Interviewer: The target is stage 0 sporulation protein F, a two-component response regulator from Bacillaceae: MIVDDQPGIRLLLEEILKTEGYEIKTAENGKEALDKIVNQPPDLLMVDYKLPIMDASALLHRLEESGVVVPAILMSGLAEELEGKKDQFPMVEEIFAKPFNIEDARERVNRILAKKTNN

The starting binder is a 124-residue nanobody: QVQLQESGGGLVQAGGSLRLSCATSTHTSSILFMAWFRQAPGKEREFVAVLNRSGRSADYANSVKNRFTISRDNAKNTVYLQMNSLKPEDTAVYYCAALLEVADGRREEYYKNWGQGTQVTVSS

Structure prediction before any mutation:
Amino acid sequence: MIVDDQPGIRLLLEEILKTEGYEIKTAENGKEALDKIVNQPPDLLMVDYKLPIMDASALLHRLEESGVVVPAILMSGLAEELEGKKDQFPMVEEIFAKPFNIEDARERVNRILAKKTNN
Amino acid sequence: QVQLQESGGGLVQAGGSLRLSCATSTHTSSILFMAWFRQAPGKEREFVAVLNRSGRSADYANSVKNRFTISRDNAKNTVYLQMNSLKPEDTAVYYCAALLEVADGRREEYYKNWGQGTQVTVSS
């Protein structure tokens, strides 16, 4: 699932990851994401750190309270904002500092999802 | 390594229209966002419009919503800004920019590839 309030980024990431064969769901804010995730948990969450309505920290906290465990990638324009968030949120496996390279992002997503198939 | 060339600026009466063009020197597949920014005299450069790679997602500054339209012609490697219902406040140098990485395409600090600018003057 991709959670970002910027349609240009959501559509771009959706296009790229669909070419890898993944099923993509999207949300524009943390509340929409929470509702979708609780009803049908995805294999991977890509979430922008700053979201309207419900931010990424509130979303991750609510997922933990609900017993939902999903590997997550946090995206941010300021890497310092993400400092310590891996320690704070066990679901966070990686951090993507914007600007980031699209090919590198594709490879890292593939690596995370390949690990899930070995369990 | 992207070269951008703006054209189509000029003098126009308030309420009039202009179309700006931005020709690119490279294949558009490596460009993730194309944007227009503008700078009025004595002001900081501000965001006007952005279009993603597919051309399916456009976003606009509130001051230009419903008056300006960003579009592209893939066959010509050209991005356009159609400016309608022009106001004196739209007077500025307009810049085309390209972003090759995933970032907020509305933020000028992420753009490393810029055109030289074209002057638009709207008379009252």

Where do they meet?

Designer: The site includes the target's helical residues P7, G8, I9, L11, L12, E15, I16 and I102, and its loop residues Q6, G77 and K98 through N101. Numbering is sequential along each chain, with no antibody scheme. All structures and effects on binding here are computed estimates, untested by experiment.

In the binder's CDR1, L32 touches target L12, and F33 covers target G8, I9 and L12. In CDR2, S54 and S57 hydrogen-bond to the same helix. CDR3 lies against target Q6, P99, F100 and I102.

Interviewer: The first trial is A103V, in CDR3. What happens?

Designer: The calculation disfavors it. Binder A103 rests against target P99, and with valine there is no reliable pose to inspect. A branched side chain may be too bulky here.

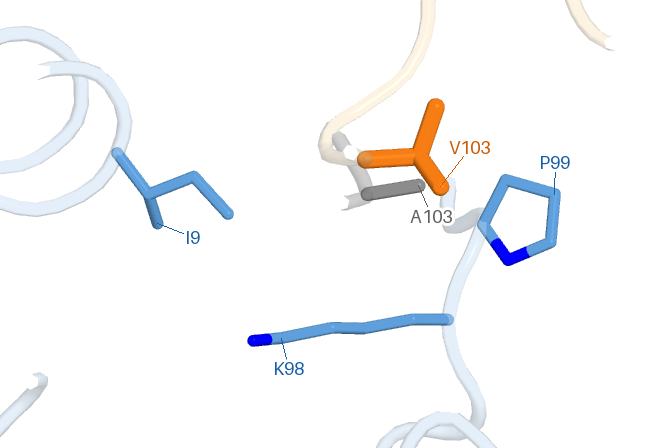
Binder substitution A103V, with the old side chain in gray, the new one in orange, and target I9, K98 and P99 in blue. Only one of the repeated predictions is pictured each time, with dashes for its possible hydrogen bonds; only those that persist from model to model count as bonds in the text.

Interviewer: What about S57Y in CDR2 together with E101Q in CDR3?

Designer: The modelled interaction gets stronger, and both enter the running best. Binder S57 touches target P7 and hydrogen-bonds to the G8 backbone. Tyrosine gives up that bond but spreads over P7, G8 and L11, a nonpolar patch suited to a ring. Binder Q101 keeps the glutamate's contacts with target P99 and F100 without its charge.

Elsewhere, binder R56 gains a salt bridge to target E15 and binder V102 reaches target L13, while binder F33 leaves target I9. Neither substitution can take the credit alone.

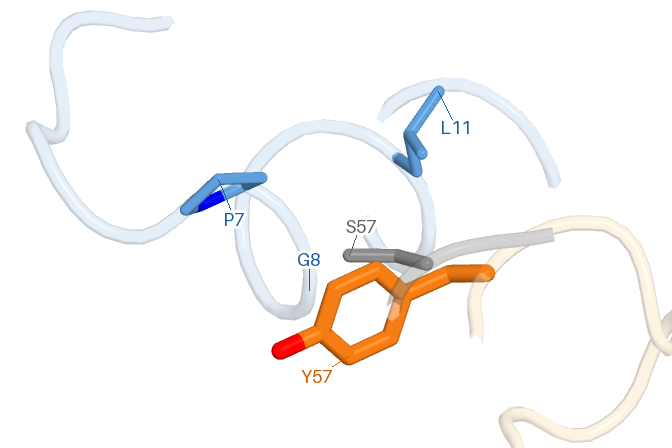
Binder substitution S57Y beside target P7, G8 and L11.

Interviewer: And Y57T at that position?

Designer: It is strongly disfavored. The tyrosine spans target P7, G8 and L11, whereas the threonine variant cannot be placed with confidence. Threonine is probably too short to cover the patch.

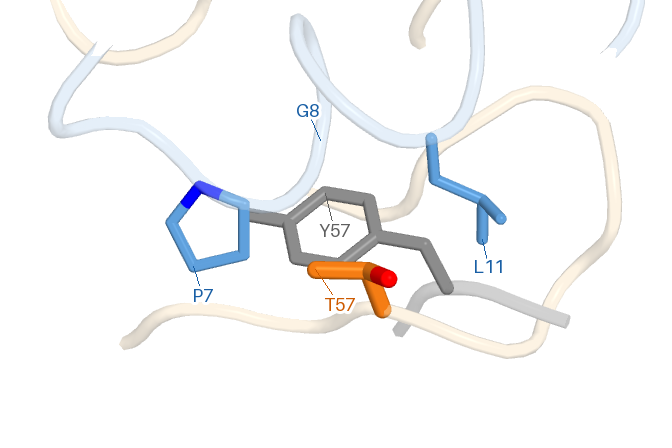
Binder substitution Y57T with target P7, G8 and L11.

Interviewer: How does V102L in CDR3 fare?

Designer: The modelled interaction gets much weaker. Binder V102 nestles among target L12, L13, F100 and I102, and its backbone hydrogen-bonds to that of F100. Leucine yields no trustworthy pose. Both are hydrophobic, so its extra length or different branching is the likely problem.

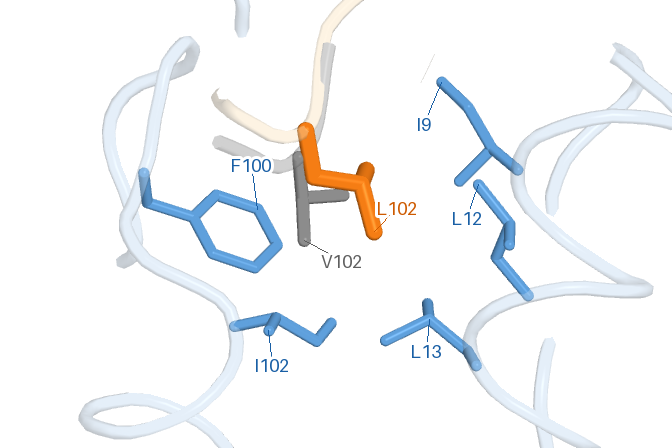
Binder substitution V102L among target I9, L12, L13, F100 and I102.

Interviewer: Suppose CDR2 takes both S54A and Y57K.

Designer: That pair is disfavored by the calculation. Alanine lacks the hydroxyl that bonds to target E15, and lysine replaces the ring over target P7, G8 and L11 with a flexible, charged chain. Either could matter, and the resulting pose is too uncertain to say more.

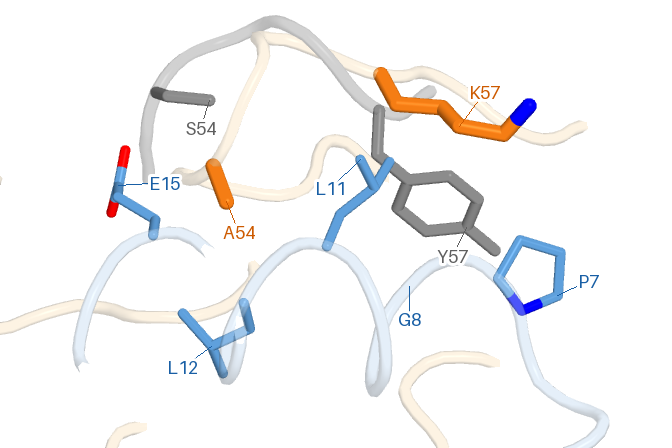
Binder substitutions Y57K and S54A near target P7, G8, L11, L12 and E15.

Interviewer: What does V102I do?

Designer: It weakens the modelled interaction. The binder's isoleucine keeps the backbone bond and the contacts with target L13, F100 and I102, but loses target L12. Binder Y57 also loses target L11. Isoleucine branches like valine, so even one extra carbon seems to disturb the fit.

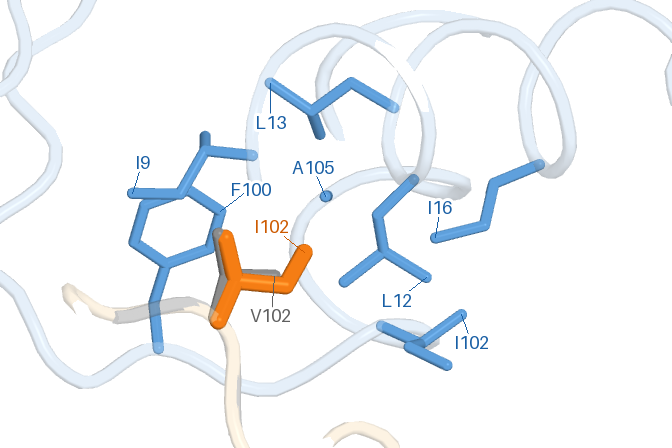
Binder substitution V102I among target residues including L12, L13, F100 and I102.

Interviewer: And next door, A103L?

Designer: The calculation disfavors it heavily. Where alanine fits against target P99, leucine gives no dependable pose. Taken with A103V, this suggests that the cost grows with side-chain size.

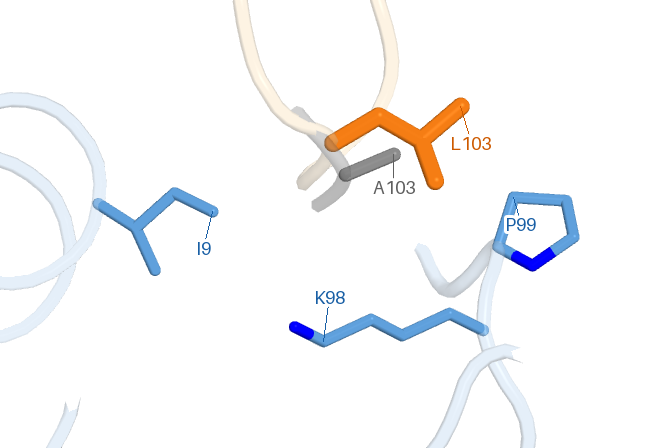
Binder substitution A103L near target I9, K98 and P99.

Interviewer: Further along CDR3, what comes of D104Q?

Designer: The modelled interaction gets weaker. Both aspartate and glutamine touch target Q6, so the contacts don't explain the difference.

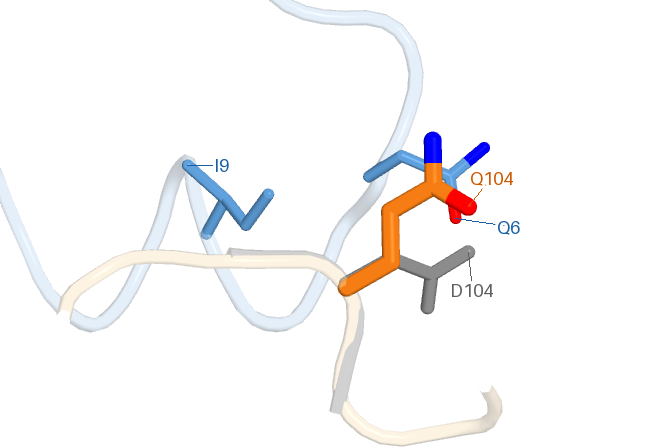
Binder substitution D104Q beside target Q6 and I9.

Interviewer: How about G105Y, in the same loop?

Designer: The modelled interaction gets much stronger, making this the running best. The glycine has no steady contact, while tyrosine lies against target Q6, G8 and I9 and hydrogen-bonds to the G8 backbone. Because G8 has no side chain, it plausibly lets a ring come close and leaves its backbone accessible.

Binder F33 and V102 also pick up target I9, and binder D104 turns its contact with target Q6 into a hydrogen bond. In exchange, binder S54 loses its bond to target E15, and V102 loses target L13.

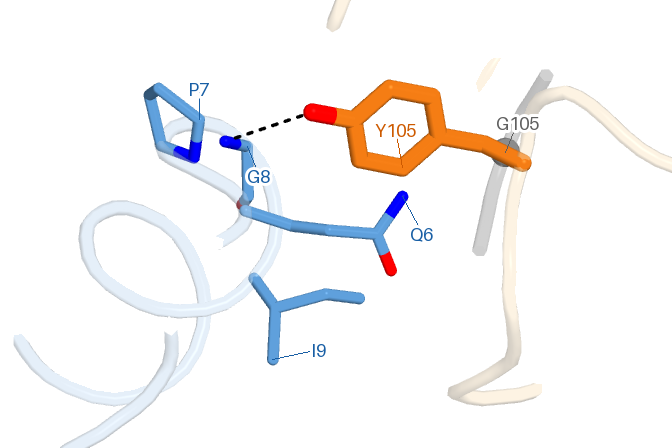
Binder substitution G105Y with target Q6, P7, G8 and I9.

Interviewer: Back in CDR2, what is the effect of N52A?

Designer: The modelled interaction is about the same, and the running best keeps N52. Neither side chain steadily engages the target, which fits the outcome. Binder F33 loses target I9 at little apparent cost.

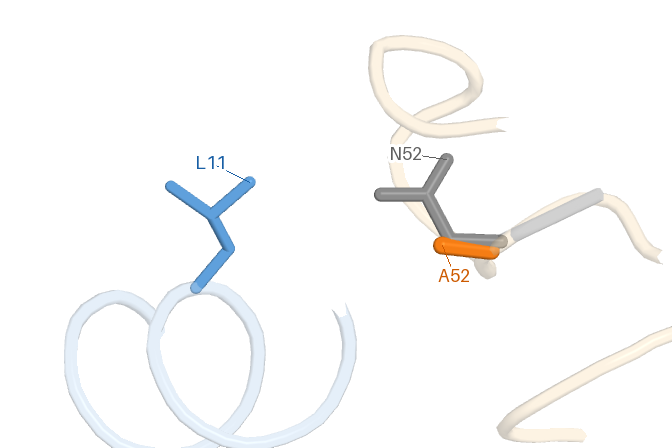
Binder substitution N52A near target L11.

Interviewer: What if Y57F and Y105L come together?

Designer: They are strongly disfavored. Binder F57 holds target P7 and G8 but loses L11. Binder L105 keeps only target I9, giving up Q6, G8 and the backbone hydrogen bond. More changes at 105, but this trial cannot divide the cost between them.

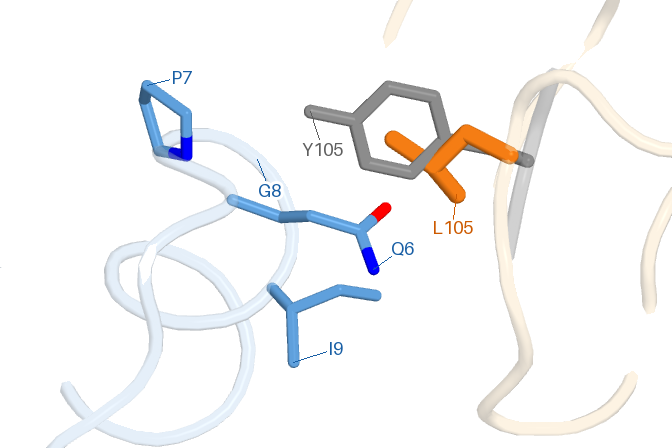
Binder substitution Y105L beside target Q6, P7, G8 and I9.

Interviewer: How does D104A turn out?

Designer: It makes the modelled interaction much weaker. The aspartate hydrogen-bonds to target Q6, which alanine only grazes. Binder S54 regains its bond to target E15, but that doesn't compensate. Since glutamine is also disfavored in the earlier background, aspartate's particular length or charge may matter beyond simple polarity.

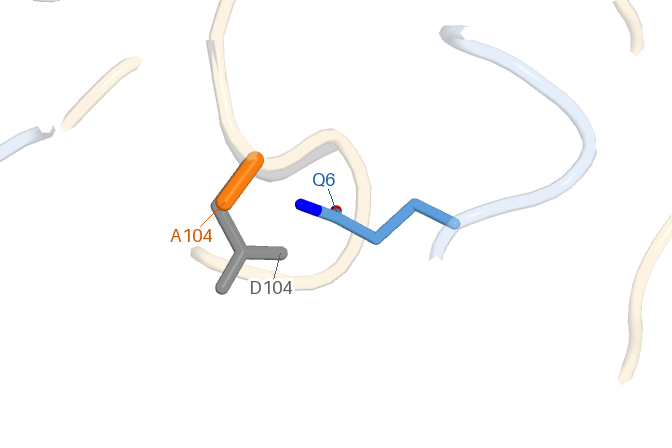
Binder substitution D104A with target Q6.

Interviewer: And A103G?

Designer: The calculation favors it, and it joins the running best. Glycine gives up alanine's contact with target P99 and only brushes Q6, I9 and K98, while binder Y110 gains a contact with target K98. Removing the side chain may give the loop room or flexibility to settle, consistent with valine and leucine being disfavored.

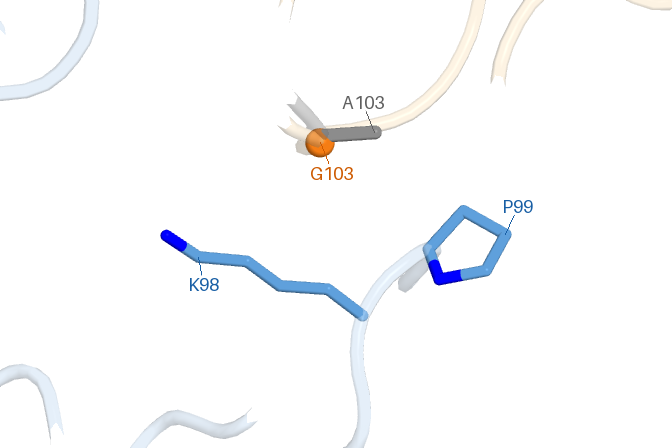
Binder substitution A103G near target K98 and P99.

Interviewer: Over in CDR1, what does L32Q do?

Designer: It leaves the modelled interaction essentially unchanged, so L32 stays. Glutamine keeps the contact with target L12 and adds target I102. Meanwhile, binder V102 gains target L12 but loses target I9 and I102, and binder F33 loses I9 too. These shifts may simply cancel.

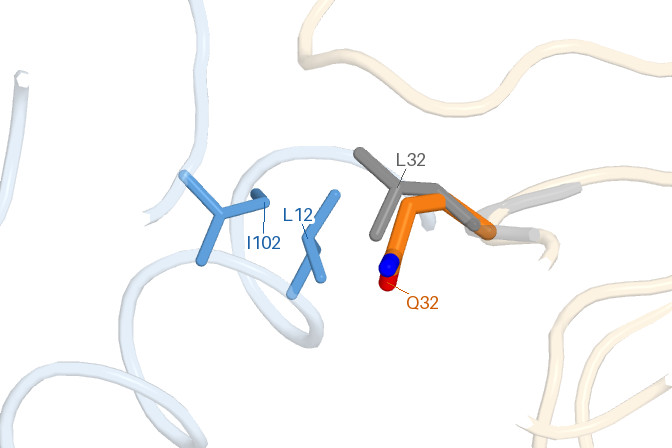
Binder substitution L32Q beside target L12 and I102.

Interviewer: What about L32V combined with G103S?

Designer: The modelled interaction becomes far weaker. Binder V32 keeps target L12 and adds target I102, and serine meets target P99, which glycine leaves free. Binder R53 and V102 gain target L12, and binder S54 bonds to target E15. However, V102 loses target I102, and binder Y110 loses target K98.

Added contacts evidently need not improve a prediction. A side chain at 103 may unsettle the loop, though L32V could also contribute.

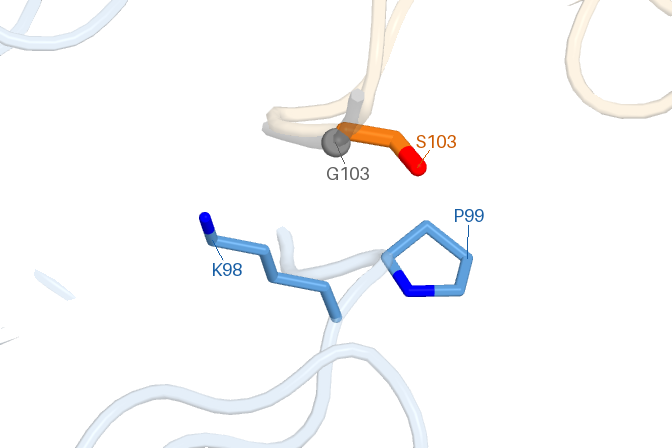
Binder substitution G103S with target K98 and P99.

Interviewer: And G103A together with Y105T?

Designer: The calculation disfavors them by a wide margin. Alanine restores the contact with target P99, but threonine scarcely reaches target Q6 and lacks tyrosine's hold on G8 and I9. The binder also loses the bond from D104 to target Q6, the contact from F33 to target I9, and that from Y110 to target K98. Alanine is already less favored than glycine here, and losing the ring probably adds to the cost.

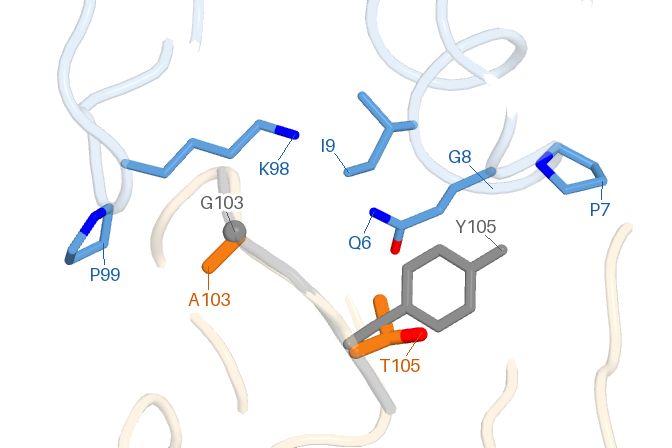
Binder substitutions Y105T and G103A near target Q6, P7, G8, I9, K98 and P99.

Interviewer: Which design is best overall?

Designer: The one carrying S57Y, E101Q, A103G and G105Y. Its interface is confidently predicted, and its modelled interaction is much stronger than the starting design's. Its sequence is: QVQLQESGGGLVQAGGSLRLSCATSTHTSSILFMAWFRQAPGKEREFVAVLNRSGRYADYANSVKNRFTISRDNAKNTVYLQMNSLKPEDTAVYYCAALLQVGDYRREEYYKNWGQGTQVTVSS

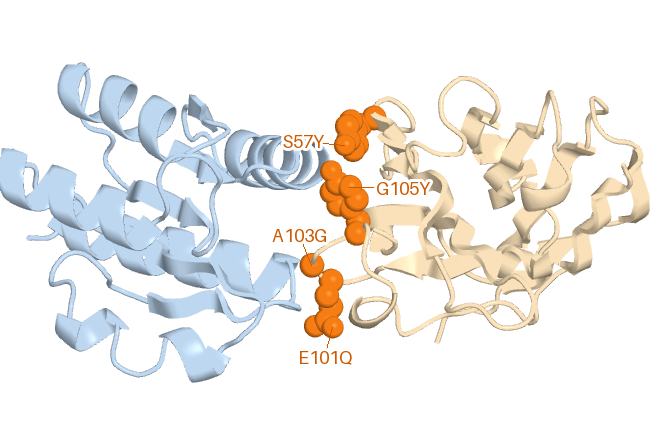
The whole final complex, with the target in pale blue, the binder in pale orange, and side chains that differ from the start as orange spheres.

Interviewer: So what does this target want from a binder?

Designer: The predictions favor aromatic cover around target G8. Binder Y57 lies over P7, G8 and L11, Y105 covers Q6, G8 and I9 while bonding to the G8 backbone, and F33 meets G8, I9 and L12.

In CDR3, they favor a compact valine at 102, against target I9, F100 and I102 with a backbone bond to F100. Next come glycine at 103 and aspartate at 104, which bonds to target Q6. Binder Q101 and Y110 border target P99, and binder R53 forms a salt bridge with target E15, though none of those three is tested alone. Binder positions 32 and 52 tolerate glutamine and alanine, respectively.

The predictions argue against enlarging binder residues 102 or 103, replacing D104, or trading Y57 or Y105 for nonaromatic side chains.